Interviewer: The target is the NHR domain of human Neuralized-like protein 4: DLRFHQLHGSNAVITNGGRTALRHNCRSEFNDAIVISNRALRDGELFEIVIQKMVDRWSGSIEAGVTAIRPEDLEFPNTMTDIDYDTWMLSGTAIMQDGNTMRNNYGCDLDALGTGARIGMMRTAKGDLHYFINGQDQGAACSGLPPGKEVYAVVDLYGQCVQVSITNA

The starting design is a 93-residue minibinder: QSLFSPDAGFTFNDFLDILADVDPALKASFLAALAKKGFSTDPDEFAASYAGNTAPKRIVNKFALVLARADPDFDENESIDAMLRRRRDRRRQ

Predicted structure:
């Protein structure tokens, strides 16, 4: 079953049997709260979260993607978009790969989502990364995710977004 | 909504002025942090970069926290955006 991994950013707290992640000190801290899936995603497997809590204090919001870096090998950064290898993230409307913006205006804007919104991620068997917003497929964000590498779902509880839960455990 | 969008009424130069009011070195540090990450300090280019990227938002949030800690009127119920707009409005008086 999908859960959040016990290794996580220093401001992140995992609760609810591994299904909920939150950022501690959410009005004084805006980052250091990266959480990842407890195992690699299978091809075609949906990883979905729901935004449960937000604060009206910071600029920017949740970022989400996948990484081929194993959790035990990851030095958790302040922000996941600073990682310069094996990582694909959606920030706002921008698809970032290995810390570089690869595509703008992907078609969904994570900064526009509020409490109750669902965000899903899936790597297809073809190696395409898809996002689902409230169950609606947003299309291939990027392709050519490395063959033979396992990928983990990554959620960066940044800025306004302070608590999420896995919906499809 | 982007902090530096035309519709927000708060500009990159407003932010620079607020930083400099606290400490000219703070303004210089902010500009250096942007340059280190390869971001333009031209107001229009910055606004576009800000809307589409996390890194400038995180730099802005870091320096805005310094401003909040220096602001005697800032409390737990005020957002960073509200504090910045209040400081801009005070400058215009």
């Amino acid at each position: 079953d999908l859960r959040f991994h016990q290794l996580h950013g220093s401001n992140a707290v995992i609760t609810n049997g591994g299904r909920t992640a939150l950022r501690h000190n959410c009005r004084s801290e805006f980052n250091d709260a990266i959480v990842i899936s407890n195992r690699a995603l299978r091809d075609g497997e949906l990883f979905e979260i729901v935004i449960q809590k937000m604060v009206d204090r910071w600029s920017g919001s949740i970022e989400a993607g996948v990484t081929a870096i194993r959790p035990e090998d990851l030095e958790f950064p302040n922000t996941m978009t600073d990682i310069d290898y094996d990582t694909w993230m959606l920030s706002g409307t921008a698809i970032m790969q290995d810390g570089n913006t690869m595509r703008n205006n992907y078609g969904c804007d994570l900064d526009a989502l509020g409490t109750g919104a669902r965000i899903g991620m899936m790597r297809t068997a073809k190696g395409d990364l898809h996002y689902f917003i409230n169950g609606q497929d947003q299309g291939a964000a990027c392709s050519g995710l490395p063959p033979g590498k396992e990928v983990y779902a990554v959620v960066d509880l940044y800025g306004q977004c302070v608590q999420v839960s896995i919906t499809n455990a | 909504q982007s902090l530096f969008s035309p519709d927000a009424g708060f500009t990159f130069n407003d932010f620079l002025d607020i930083l400099a009011d606290v400490d000219p070195a703070l303004k210089a540090s902010f500009l250096a942090a942007l340059a280190k990450k390869g971001f333009s300090t031209d107001p229009d280019e910055f606004a576009a970069s800000y809307a589409g990227n996390t890194a400038p938002k995180r730099i802005v949030n870091k320096f805005a926290l310094v401003l909040a800690r220096a602001d005697p009127d800032f409390d737990e119920n005020e957002s960073i955006d509200a504090m910045l707009r209040r400081r801009r409005d005070r400058r215009r008086q």

What does the site look like?

Designer: All structures and binding outcomes here are predictions from modeled complexes, not measurements. The site is mostly loops. On binder helix 4, R58 forms salt bridges with target E63 and D156, K57 pairs with target D111, and N61 and L65 rest against target W58. The binder's next loop and I80, on helix 5, run alongside target R57, holding it partly through backbone hydrogen bonds.

Interviewer: Taking that design as the parent sequence, how do you rate the binder mutations T54S and K62Q?

Designer: Neutral, by prediction, so the parent stays. On helix 4, serine replaces threonine's packing against target E63 with hydrogen bonds to E63 and T81, and Q62 settles against target F30. Binder R58 loses its salt bridge to target E63, which may offset those gains.

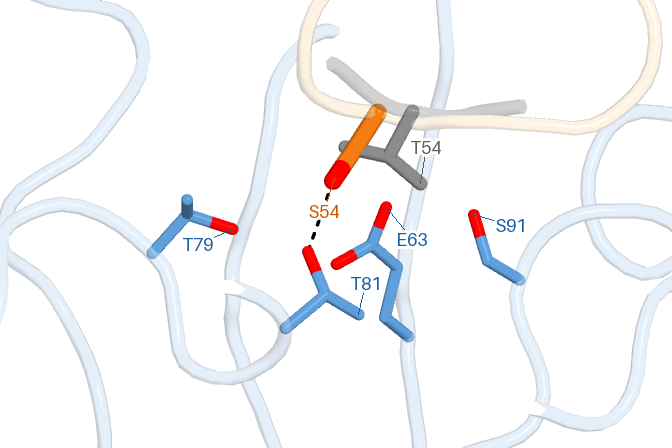
T54S near target E63, T81 and S91, with the old side chain gray, the new one orange and target residues blue. These views use one predicted model apiece and draw its polar contacts as dashes; the text counts only contacts that most of the models share.

Interviewer: Do G52K, T54S, K62E and I80L leave binding unchanged?

Designer: Yes, predicted binding is about the same, and the set is dropped. K52 only skims the target, S54 hydrogen-bonds to target E63 and S91, and E62 leans on target F30. L80 preserves isoleucine's backbone bond to target R57 and its packing on W58, suggesting that a similar aliphatic side chain can serve there.

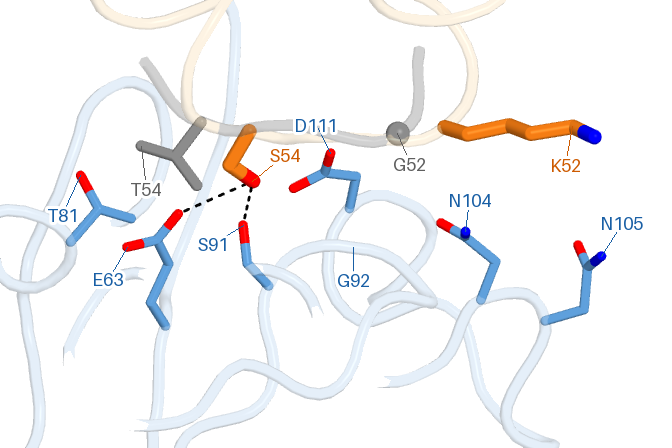
T54S and G52K with target E63, S91, N104 and N105.

Interviewer: Do I18L, A20E, D44E and S49A undermine what the parent sequence does well?

Designer: No, the mutant is expected to keep pace, though it is not adopted. These positions on helices 1 and 3 make no lasting contact with the target before or after.

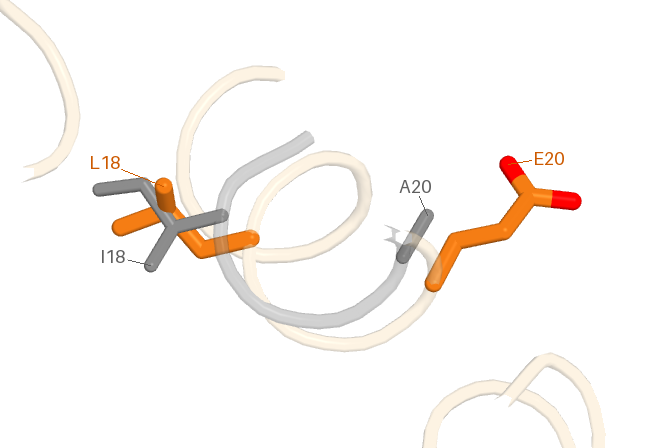
I18L and A20E, with no target residue close enough to draw.

Interviewer: Choose one label for A64G: beneficial, detrimental or neutral.

Designer: Beneficial in the model, and it becomes the parent sequence. Neither alanine nor glycine at this helix 4 position steadily touches the target, but binder R58 gains a hydrogen bond to target N31. Glycine usually destabilizes a helix, so perhaps losing the methyl group lets this one sit differently. The contacts do not establish the cause.

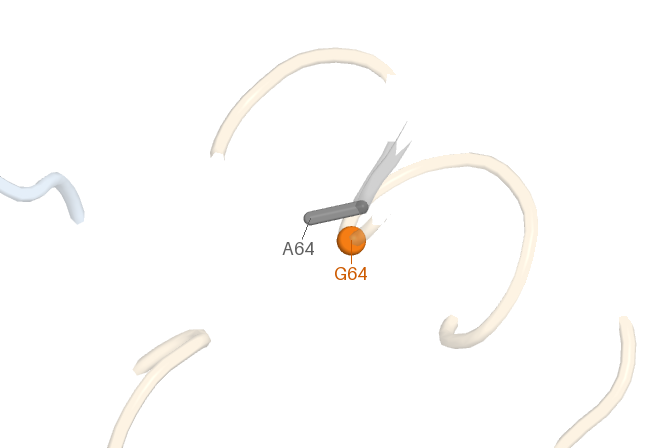
A64G, with no target residue within drawing range.

Interviewer: Is a mutant with A8S, I18L, T54S and F74Y likely to gain or lose affinity?

Designer: It is predicted to gain slightly, and all four mutations are carried forward. Positions 8 and 18 lie off the interface. S54 keeps a hydrogen bond to target S91 but gives up threonine's contacts with E63, D111 and Y158. In the loop, Y74 only grazes target R57, where phenylalanine packed, while binder N77 gains a backbone bond to target R27. These shifts do not clearly explain the gain, and no one mutation can be credited.

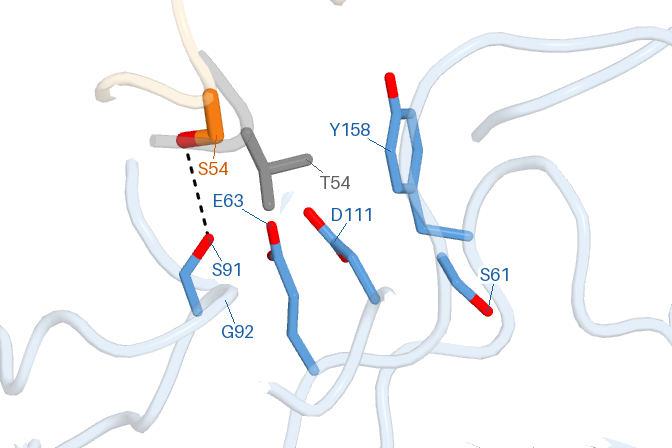
T54S among target E63, S91, D111 and Y158.

Interviewer: Evaluate S8A, A35E, K62E and I80V: better binder, worse or equivalent?

Designer: Equivalent, as modeled, so the parent stands. Positions 8 and 35 make no steady contact, and E62 lies against target F30, which lysine only brushed. The smaller V80 loses packing on target R57 but keeps the backbone bond and the W58 contact, which may be the more important features.

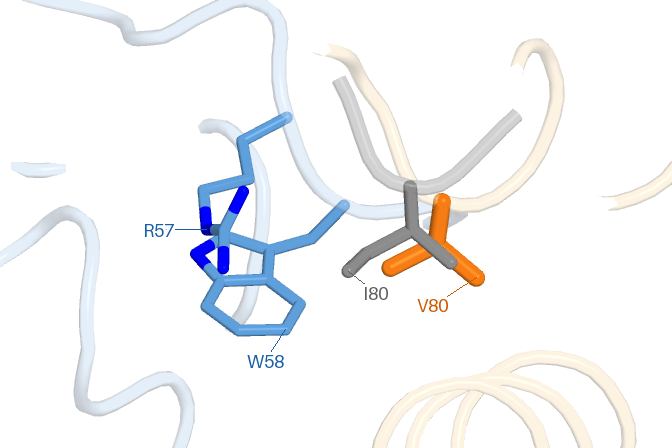
I80V beside target R57 and W58.

Interviewer: How do you rate L65W with S79G?

Designer: Harmful, the prediction says, and neither is kept. Leucine touched only target W58, whereas tryptophan also reaches S28 and R57. Glycine largely surrenders serine's packing on target D56 and R57, and binder N77 and E78 lose their backbone bonds to the target. The bulky ring may displace the loop, or glycine may loosen it.

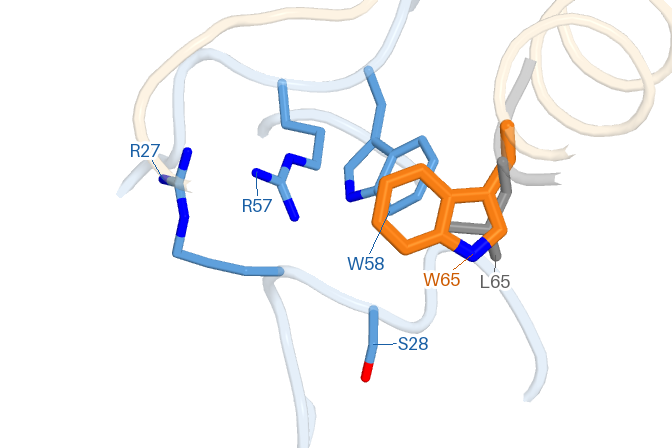
L65W with target R27, S28, R57 and W58.

Interviewer: Do E76F and S79N leave binding unchanged?

Designer: No, predicted binding goes down, so the parent remains. F76 keeps its backbone bonds and adds packing on target R27, while N79 adds hydrogen bonds to target D56 and R57. However, binder K57 loses its salt bridge to target D111, and binder N61 stops packing on target S59. The loop's gains may come at the expense of helix 4.

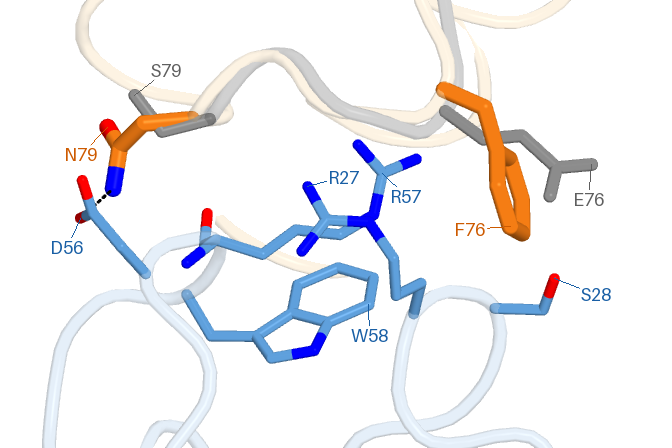
S79N and E76F near target R27, D56 and R57.

Interviewer: Do K62E, V66E, A70G and M83F undermine the parent sequence?

Designer: No, they keep pace in the model, without replacing it. Only E62 engages the target, again at F30, so that added contact appears to offer little. Binder G52 and N53 gain hydrogen bonds to target T93 and S91 respectively, while binder S54 loses its bond to S91, possibly an even exchange.

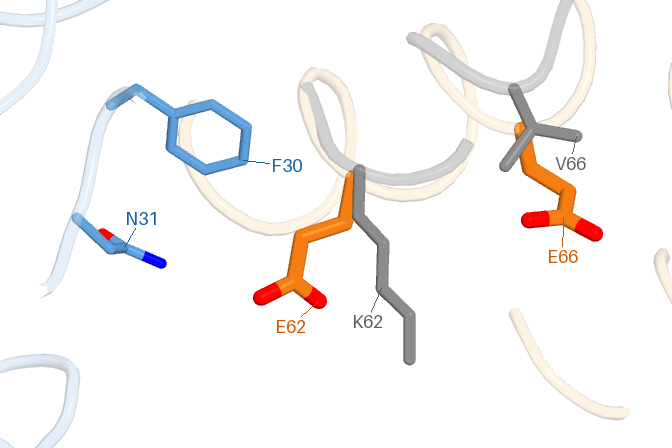
K62E and V66E with target F30 and N31.

Interviewer: Which label fits S54R with D75Y: beneficial, detrimental or neutral?

Designer: Detrimental, by a large predicted margin, and the pair is discarded. In the parent, S54 hydrogen-bonds to target S91, and D75 hardly reaches target R57. The mutant has no reliable placement, so its contacts cannot be read. Arginine may be too long for a spot that accepts serine and threonine, though D75Y could contribute.

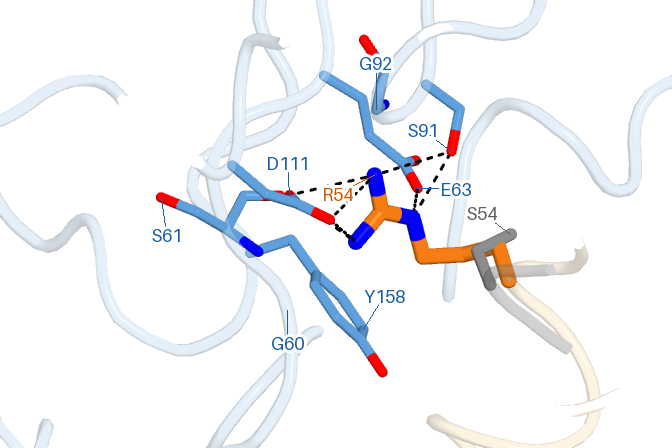
S54R among target E63, S91, D111 and Y158.

Interviewer: Would R69E with Y74F gain or lose affinity?

Designer: It is expected to lose affinity and is not retained. E69 gives up arginine's faint touch on target S28, and F74 regains packing on target R57. Elsewhere, binder I80 comes away from target W58, and binder S54 switches from target S91 to T81. Those shifts or the charge reversal could matter, but the two mutations cannot be separated.

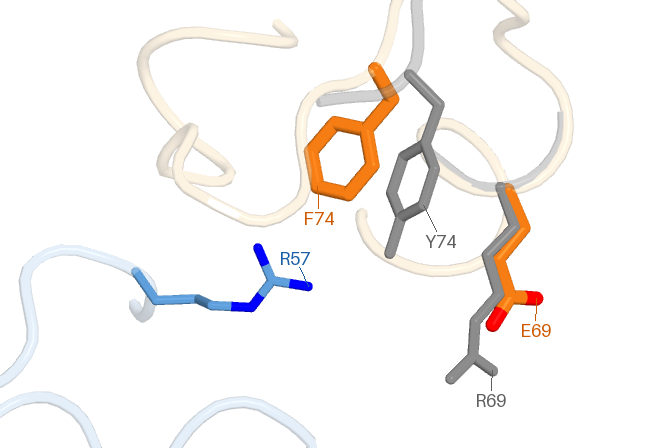
Y74F and R69E with target R57, the old binder overlaid on the new pose.

Interviewer: Is V22L with N77G a better binder, worse or equivalent?

Designer: Worse, by prediction, so the parent holds. Position 22 on helix 1 stays off the interface. G77 loses asparagine's backbone bond to target R27, and binder S79 slips off target D56. Glycine's flexibility may unsettle the loop, although V22L could be acting within the fold.

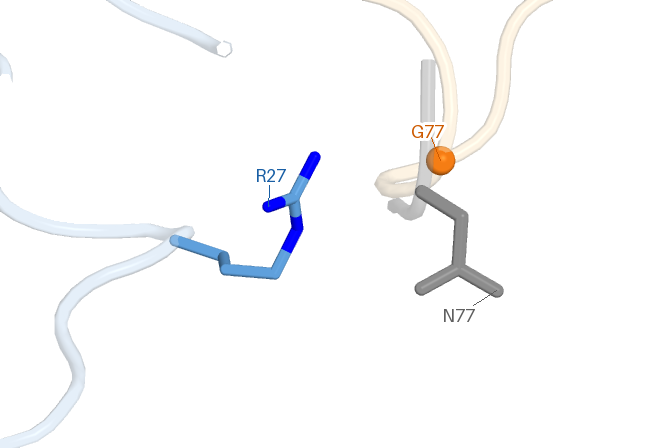
N77G beside target R27.

Interviewer: Rate I80Y on its own.

Designer: Very harmful in the model, and it is rejected. Isoleucine packs on target R57 and W58 while bonding backbone to backbone with R57. With tyrosine, no dependable complex emerges. Since leucine and valine are tolerated in other mutants, the larger, polar-tipped ring probably does not fit.

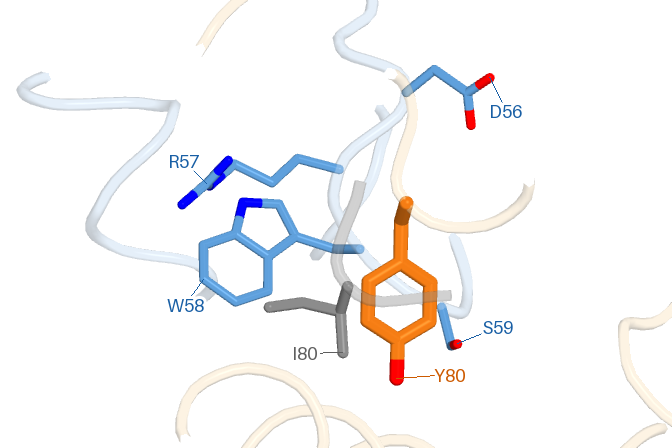
I80Y with target D56, R57, W58 and S59.

Interviewer: Do N77W, E78D, S79K and I80D leave binding unchanged?

Designer: No, computed binding falls steeply, and none is kept. This stretch of the parent supplies backbone bonds to target R27 and R57 and packing on D56, R57 and W58. The mutant cannot be placed with confidence. Putting charged aspartate in isoleucine's hydrophobic position is a plausible cause, but all four mutations are suspects.

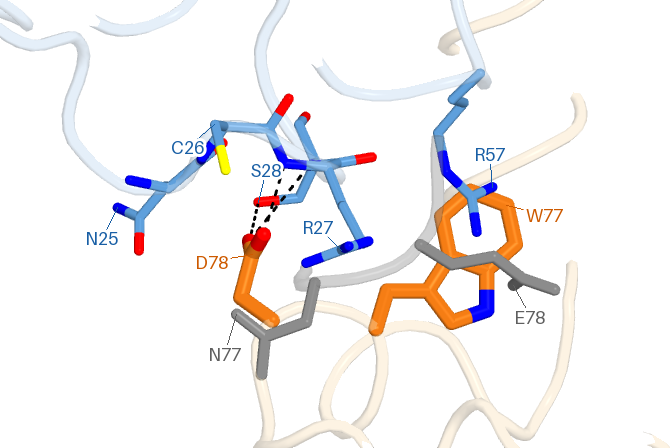
E78D and N77W near target R27, S28 and R57, the old binder overlaid on the new pose.

Interviewer: Does E76D undermine what the parent sequence does well?

Designer: No, it is predicted to keep pace, and E76 stays. Aspartate makes the same backbone bonds to target R27 and R57, though binder S79 loses its packing on target D56. Because those bonds use the main chain, shortening the side chain plausibly costs little.

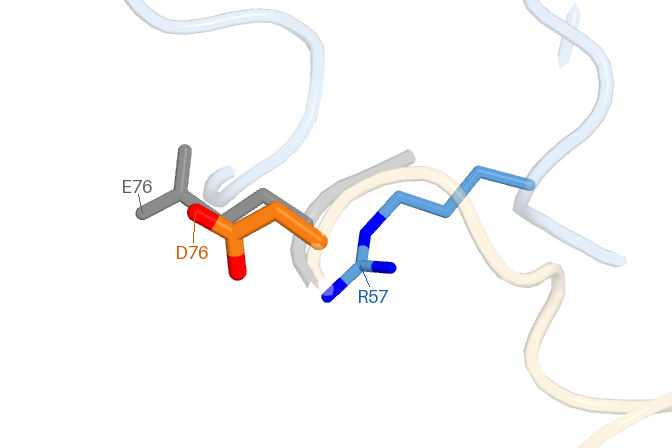
E76D beside target R57.

Interviewer: Choose a label for K57R with I80L: beneficial, detrimental or neutral.

Designer: Strongly detrimental, as computed, so the parent is retained. Binder K57 ordinarily packs on target S59 and pairs with D111, and binder I80 rests on target R57 and W58. The mutant's position is too uncertain to assign contacts. I80L is tolerated in an earlier combination, so suspicion falls on arginine, whose broader head may not fit despite carrying the same charge.

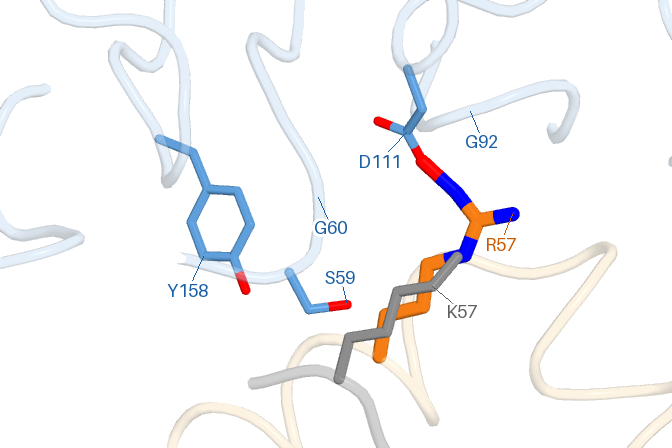
Binder K57R near target S59, G60 and D111.

Interviewer: Is Y50D with N77Q likely to gain or lose affinity?

Designer: It is predicted to lose a great deal and is set aside. In the parent, Y50 on helix 3 hydrogen-bonds to target S59, and the N77 backbone bonds to target R27. No trustworthy arrangement appears for the mutant. Aspartate lacks tyrosine's reach and ring, which may matter, but glutamine could also disturb the loop.

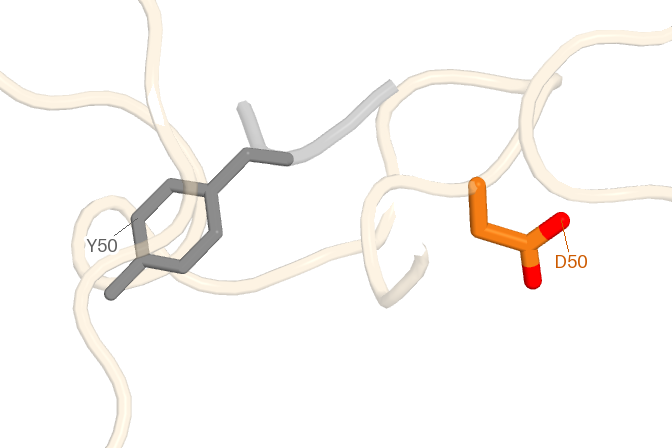
Y50D, the old binder overlaid on the new pose, with no target residue near enough to draw.

Interviewer: Evaluate E78W with S79R: better binder, worse or equivalent?

Designer: A better binder, by prediction, and both mutations are kept. W78 retains glutamate's backbone bond to target R57 and adds packing on R57 and W58. R79 gives up serine's contact with target R57 but stays against D56 and forms a salt bridge with it. Binder I80 gains contact with target S59, while binder N77 loses its bond to target R27. An aromatic surface and a complementary charge seem to suit this patch, though their shares are unknown.

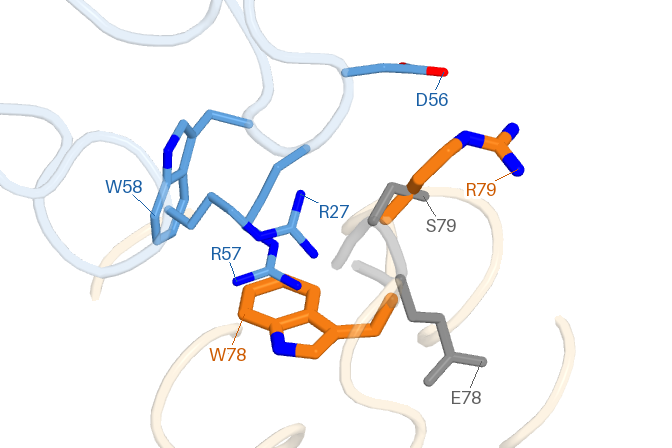
E78W and S79R with target R27, D56, R57 and W58.

Interviewer: Which design is best overall?

Designer: That one, which is predicted to bind far better than the start, with a confidently modeled interface. It carries A8S, I18L, T54S, A64G, F74Y, E78W and S79R: QSLFSPDSGFTFNDFLDLLADVDPALKASFLAALAKKGFSTDPDEFAASYAGNSAPKRIVNKFGLVLARADPDYDENWRIDAMLRRRRDRRRQ

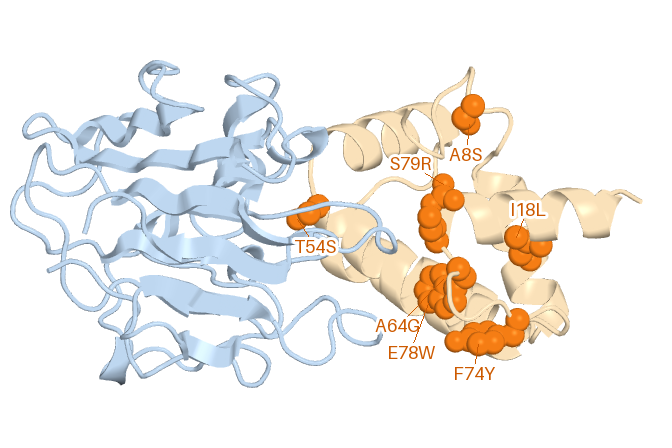
The final complex, with the target pale blue, the binder pale orange and side chains that differ from the start as orange spheres.

Interviewer: What does this target want from a binder?

Designer: The predictions favor a helix that presents positive charges to the target's acids: K57 to target D111, and R58 to target E63 and D156. Around them, they favor a small hydroxyl side chain at 54 near target S91, and glycine at 64. Binder N61 hydrogen-bonds to target S59 and Y158, and L65 covers target W58. From other helices, K37 pairs with target D82 and Y50 bonds to target S59.

Along target D56, R57 and W58, the models favor backbone bonds from binder positions 76, 78 and 80, tryptophan at 78 together with arginine at 79, and a medium-sized aliphatic residue at 80. They argue most directly against tyrosine at 80. Less certainly, because these mutations come in combinations, they disfavor arginine at binder 54 or 57, aspartate at 50 or 80, tryptophan at 65, and glycine at 77 or 79.